# Editing a minibinder against a bacterial class II aldolase/adducin domain protein

Target sequence: MNASREPVWSRSEAERQARIDLAACHRLAARFGFNEGIDNHLTLLVPGRTDRFYLAPFGLLWAEVKASALLELDFNGKVVAGSGLVEDTALYIHLSVHRLAPAARCVLHTHMPYATALGMLEDPRLEMAGQNALGFYDEIAYVEYNGLAFDYSEGERLARALGGKSVLILRNHGALVIGASVAQAFERLYFLERACQAQILALSSGRRLHILPQPVIEATAAQFRSGDKVGGAERTELHFQALKRLLDRSEPDYAN

Starting binder, 88 residues: MFTEEEKEEIEEIFDELEEAAAGDRELSRIVSRFKARILEMMKYADDDPEVARFLRFFISMFREISGGGSAEEERLIRRLERLLERLD

Computed backbone of the complex, before any changes:
Amino acid sequence: MNASREPVWSRSEAERQARIDLAACHRLAARFGFNEGIDNHLTLLVPGRTDRFYLAPFGLLWAEVKASALLELDFNGKVVAGSGLVEDTALYIHLSVHRLAPAARCVLHTHMPYATALGMLEDPRLEMAGQNALGFYDEIAYVEYNGLAFDYSEGERLARALGGKSVLILRNHGALVIGASVAQAFERLYFLERACQAQILALSSGRRLHILPQPVIEATAAQFRSGDKVGGAERTELHFQALKRLLDRSEPDYAN
Amino acid sequence: MFTEEEKEEIEEIFDELEEAAAGDRELSRIVSRFKARILEMMKYADDDPEVARFLRFFISMFREISGGGSAEEERLIRRLERLLERLD
């Protein structure tokens, strides 16, 4: 291996790893069917900064995103590293959410089918009727549809609706999740869609959901929050590393 | 730019807000999570305009969710506002 081939756009090992993780996130989202053509965005603050973020250039399928292709943008919306197109919604939504929402180092927005379907219901709530849903207890906010994003006020509206929570169901539109890392945000994205899928499938029977008793809901949610040596950050990291090993075998160019 | 003394005051205000909001689960979450982010921003970033923008957003959201809050909470929020006014 020729060591002189380290990517010029990477200024530190932390930045290199962050780009690899975000590229993996795009590839995994596509593999699980959370993508929609070239639309939507997955973004991450540059390590050690709170005023710059990585964004895939517009026009790429998520299945072709790689670490070296990611742009770096500042909070004036200017590309400061890399070359490529920037779609306005990346600025109006993602820049604003990174800027305003607490714990929003990673911002993932998708039109993944089951979360979107849930948000189309008259009552769009993820009910506490399944174990995966309990991991989201008191962590989901809902916001009314307000048309296509056309300025920075939309991102402020979304950050306000999020209200310090980690998941936003954008009614009649899609979902947005945030996280302190790519691994955490992707874990939320993955299990949110699984929980929504289970609820939509159960509802398709035409029968009513069995909502768990409140004491069980609260006790189980507390178990999720407390974690254990396998849960919490360690479990989340183990899962993301396992998913990256899958990419390493099947699509290793994501890391280039 | 916030001075070192002002940064210490911001942290103190958030500590007191956490205590004041402890009986309200939603407010407590909001204060705790915003506190964590503001401390990170003040540690890593030299960009005080982004810190100020984040604090103004917090104040607005806190008042909206609390419905005005207790007298103690409002005094603490006004202390944050006074720090921000010195930057304008």

The target is a bacterial class II aldolase/adducin N-terminal domain-containing protein. The site includes its helical residues R99, L100 and R160, strand residue R105, and loops carrying T50, P102, D138, E139 and G163. The binder faces it with helices 2 and 3.

All structures and effects on binding here are computed, not measured. Edits always change the binder, and each trial is compared with the current lead, initially the starting design.

## Trial 1: F34→R + R53→K

Binder F34, in helix 2, rests on target P102. Binder R53, in helix 3, lies against target R99 and L100. Does this pair of edits leave affinity intact?

Prediction: No, affinity drops sharply. The variant cannot be placed reliably. A charged arginine may suit the nonpolar proline ring poorly, but the two edits cannot be separated.

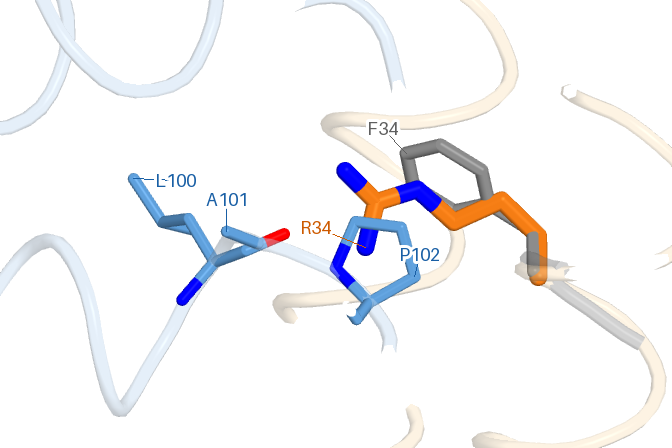
F34→R overlaid on the earlier pose near target L100, A101 and P102, with the old side chain gray, the new one orange and target residues blue. The close-ups each come from a single predicted structure, whose polar contacts are dashed; a bond that most other predictions lack is treated as absent in the text.

## Trial 2: R29→S + Y44→N

In helix 2, R29 forms a salt bridge with target D138 and hydrogen-bonds to its backbone, while Y44 leans on target G48. Is binding impaired by these edits?

Prediction: Yes, severely. No dependable binding arrangement emerges. Both replacements are shorter and may fall short of the old partners.

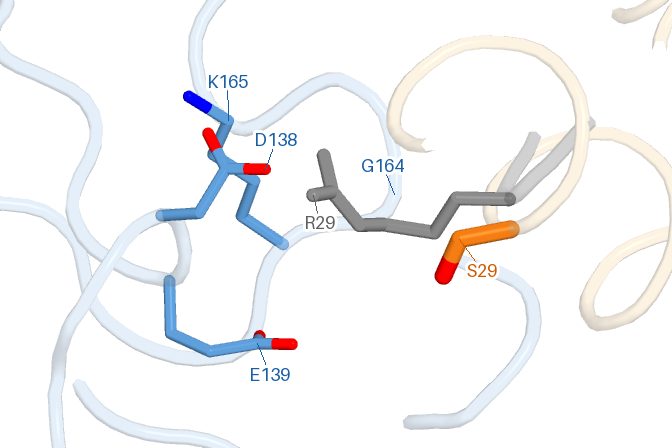
R29→S beside target D138, E139, G164 and K165.

## Trial 3: F34→K + F54→G

Both phenylalanines touch target P102, and F54, in helix 3, also covers target L100. Does replacing them reduce binding?

Prediction: Yes, it reduces it. The binder adopts a different pose, with K34 near the like-charged target R171 and G54 grazing target E122. Losing both rings probably removes the nonpolar fit favoring the original position.

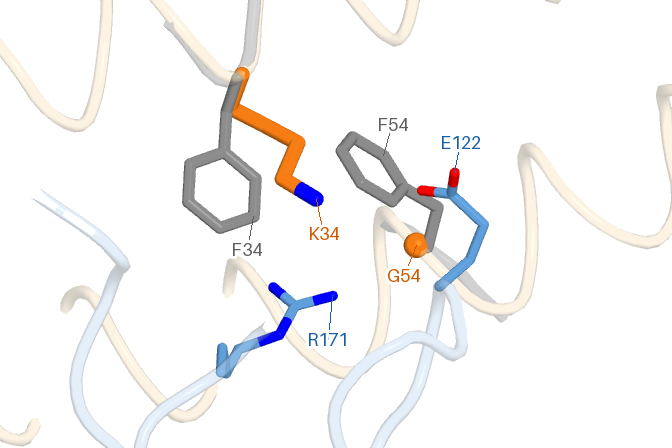
F54→G and F34→K near target E122 and R171, with the old binder overlaid on the new pose.

## Trial 4: R29→H

This edit changes only R29, the partner of target D138. Would you expect it to loosen the binder's hold?

Prediction: Yes, it loosens greatly. The model finds no trustworthy placement. Histidine is shorter and mostly neutral, so it probably cannot reproduce the salt bridge.

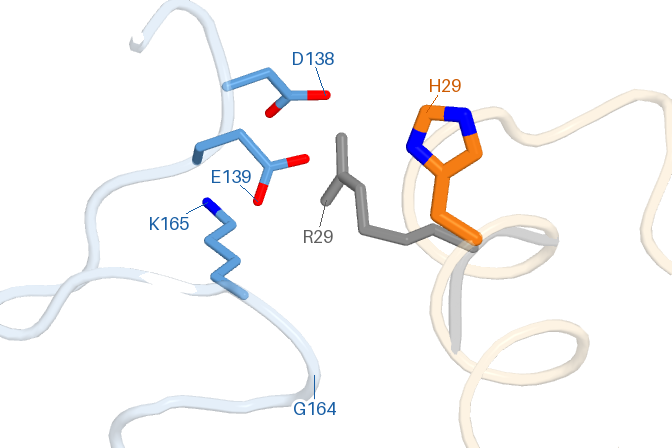
R29→H beside target D138, E139, G164 and K165.

## Trial 5: R29→Y

Besides pairing with target D138, R29 sits near the positive target K165. Does tyrosine here leave affinity intact?

Prediction: No, affinity falls steeply. The pose is again uncertain. Serine, histidine and tyrosine all lack arginine's charged tip, suggesting that pairing with D138 outweighs any repulsion from K165.

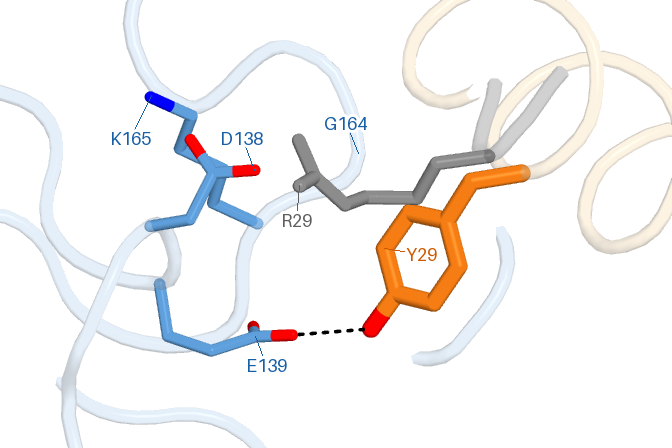
R29→Y beside target D138, E139, G164 and K165.

## Trial 6: I38→A + R53→V

I38, in helix 2, has no steady target contact. R53 touches target L100 and R99, bringing two positive charges together. Is binding impaired by these edits?

Prediction: Not at all; it is enhanced, and this becomes the current lead. V53 keeps contact with R99, while A38 remains out of contact. Relief of charge repulsion is a plausible cause, although A38 could contribute indirectly.

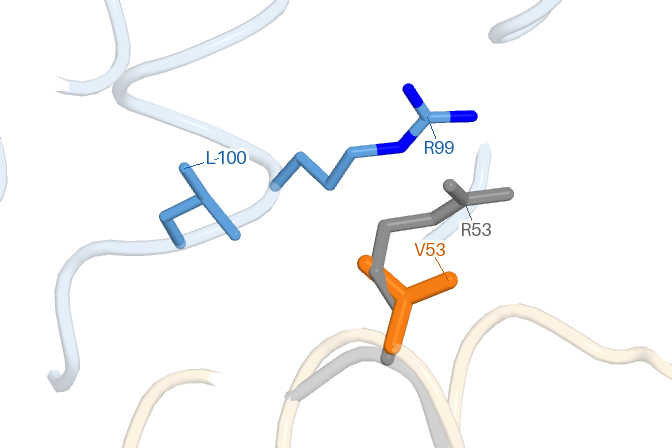
R53→V beside target R99 and L100.

## Trial 7: F34→Y + F57→Q

F34 meets target P102, while F57, in helix 3, spreads across target L100, A159 and R160. Do these edits reduce binding?

Prediction: Yes, drastically. The complex has no reliable pose. Both edits add polarity to largely nonpolar contacts, and either could be responsible.

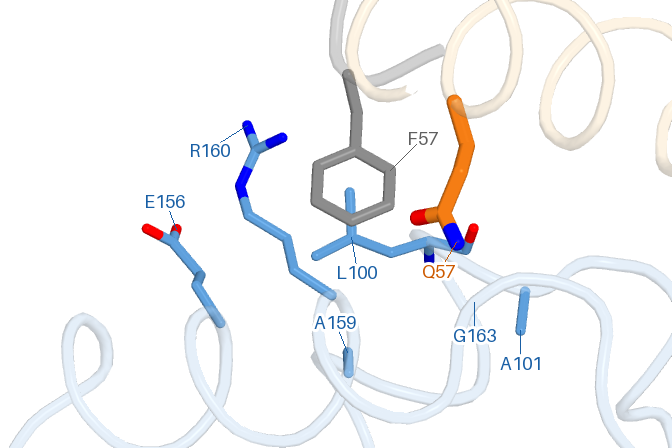
F57→Q beside target L100, A101, E156, A159, R160 and G163.

## Trial 8: M61→I

M61, in helix 3, lies across target R160 and G163. Would you expect isoleucine to loosen the hold?

Prediction: Yes, it loosens. I61 retains R160 but loses G163. The shorter, branched side chain seems to lack methionine's flexible reach.

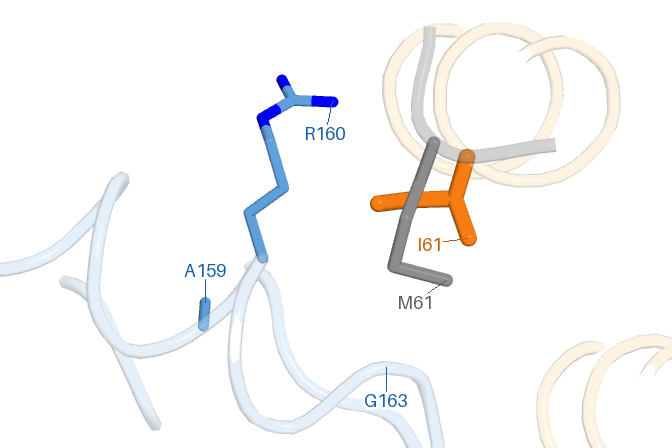
M61→I beside target A159, R160 and G163.

## Trial 9: R25→L + E64→R

R25, in helix 2, has no steady contact in the current lead. E64, in helix 3, forms a salt bridge with target R160. Do these edits leave affinity intact?

Prediction: No, affinity drops heavily. The binder's position becomes uncertain. R64 would face a like charge, a likely penalty, though losing R25 may also matter.

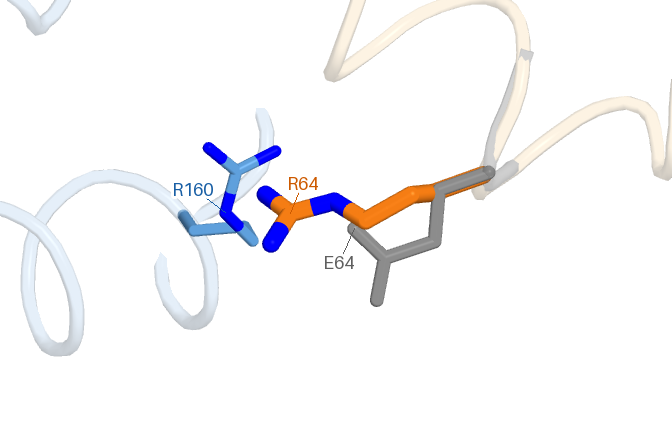
E64→R overlaid on the earlier pose near target R160.

## Trial 10: I30→V

I30, in helix 2, sits against target G163. Is binding impaired by trimming it to valine?

Prediction: Not at all; it improves, and the edit joins A38 and V53 in the current lead. V30 only brushes G163. A smaller side chain may let neighbors settle better, but the contacts alone do not explain the gain.

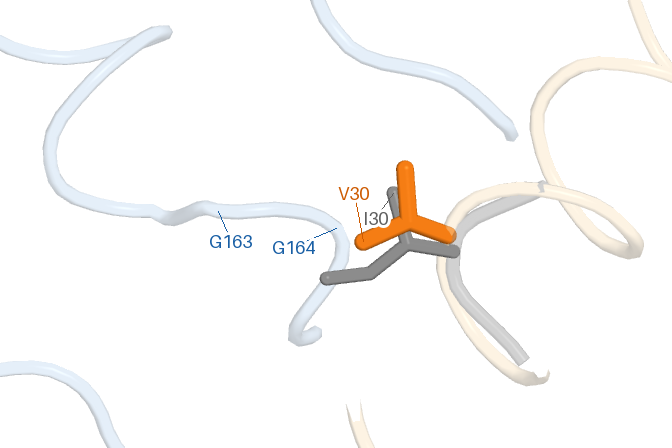
I30→V beside target G163 and G164.

## Trial 11: V53→R + M61→I

V53 touches target R99, and M61 spans target R160 and G163. Do these edits reduce binding?

Prediction: Yes, by a large margin. R53 regains L100 but again sets its charge beside R99, and I61 loses G163. M61→I alone cost less in an earlier lead, which suggests that the arginine adds a penalty.

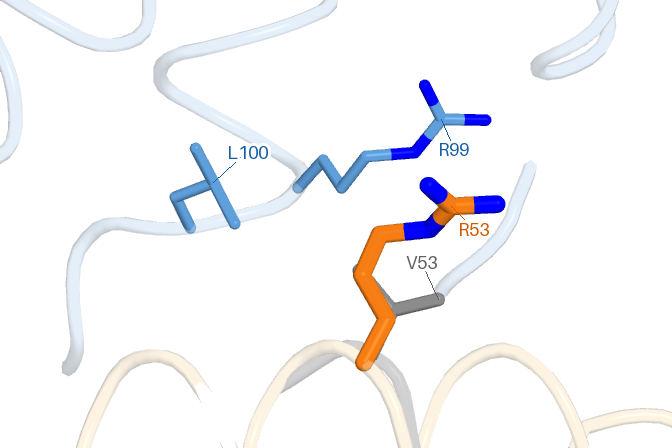
V53→R beside target R99 and L100.

## Trial 12: F34→L + Y44→H

F34 and Y44 lay their rings against target P102 and G48, respectively. Would you expect these edits to loosen the hold?

Prediction: Yes, it loosens greatly. No convincing pose is found. The smaller side chains may cover these loops less well, though their separate effects are unknown.

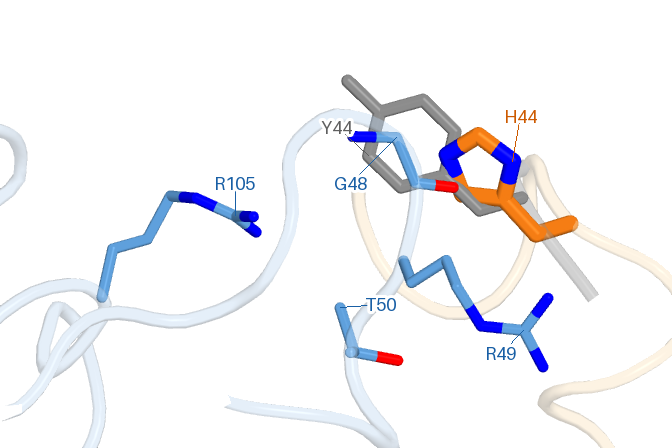
Y44→H overlaid on the earlier pose near target G48, R49, T50 and R105.

## Trial 13: D48→M

Binder D48, in the loop between helices 2 and 3, sits near the like-charged target D51. Does methionine leave affinity intact?

Prediction: No, affinity drops. M48 makes no lasting contact. Removing a repulsion should help, so the contacts do not explain this; aspartate may support the loop's shape.

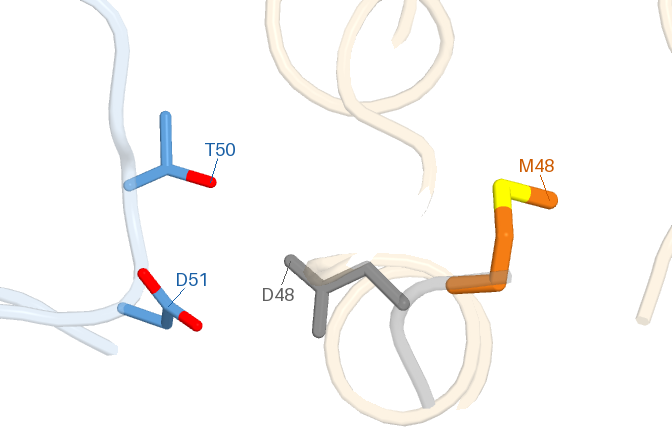
D48→M near target T50 and D51.

## Trial 14: L87→V

L87, in helix 4, has no steady target contact. Is binding impaired by this edit?

Prediction: No, it is essentially preserved. V87 also stays clear of the target, which probably explains the indifference. The current lead keeps L87.

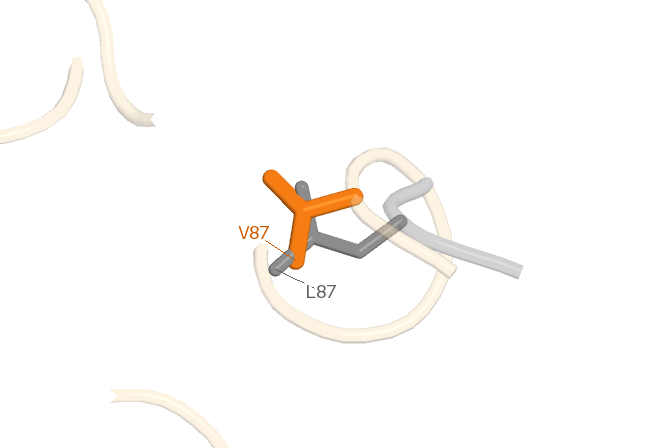
L87→V, with no target residue close enough to draw.

## Trial 15: R25→D

In the current lead, R25 lightly touches target Y137 and D138. Does aspartate here reduce binding?

Prediction: Yes, it reduces it substantially. D25 has no steady contact, and binder R29 loses its hydrogen bond to the D138 backbone. A negative charge nearby may repel D138 or draw R29 away.

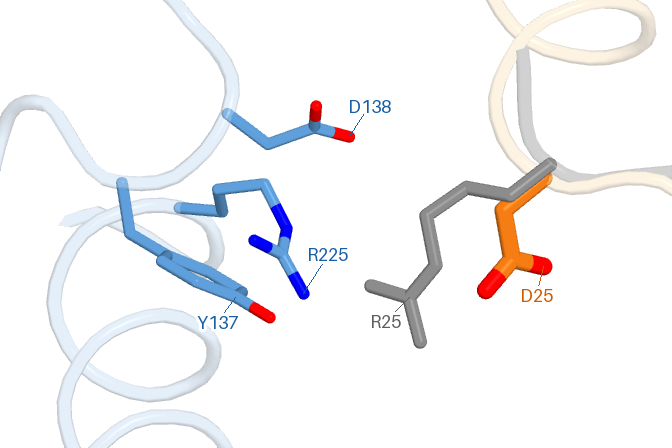
R25→D near target Y137, D138 and R225.

## The final design

The best design comes from trial 10 and carries I30→V + I38→A + R53→V. It is predicted to bind far better than the start, with a confidently modelled interface.

Final sequence: MFTEEEKEEIEEIFDELEEAAAGDRELSRVVSRFKARALEMMKYADDDPEVAVFLRFFISMFREISGGGSAEEERLIRRLERLLERLD

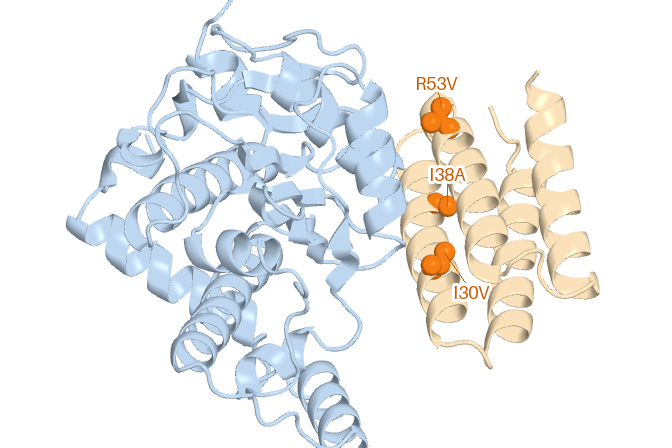
The final complex, with the target pale blue, the binder pale orange and side chains that differ from the start as orange spheres.

## What this target wants

The predictions favor a nonpolar center, with binder F34, F54 and F57 covering the target's L100, P102 and A159 patch and Y44 against target G48. These rings were only changed in paired edits, so their individual importance is uncertain. Flexible methionine is favored at binder position 61, and small valines at 30 and, less certainly, 53.

Around that center, the models favor complementary charges: binder R29 with target D138, and binder E64 with target R160. Binder R33, E40 and E50 also pair with target E139, R105 and R99, respectively, but were never edited.

The predictions argue against replacing R29, shrinking the rings or making them more polar, and placing arginine opposite target R99 or R160. They also favor keeping binder R25 and D48, although neither makes an obviously strong, helpful contact.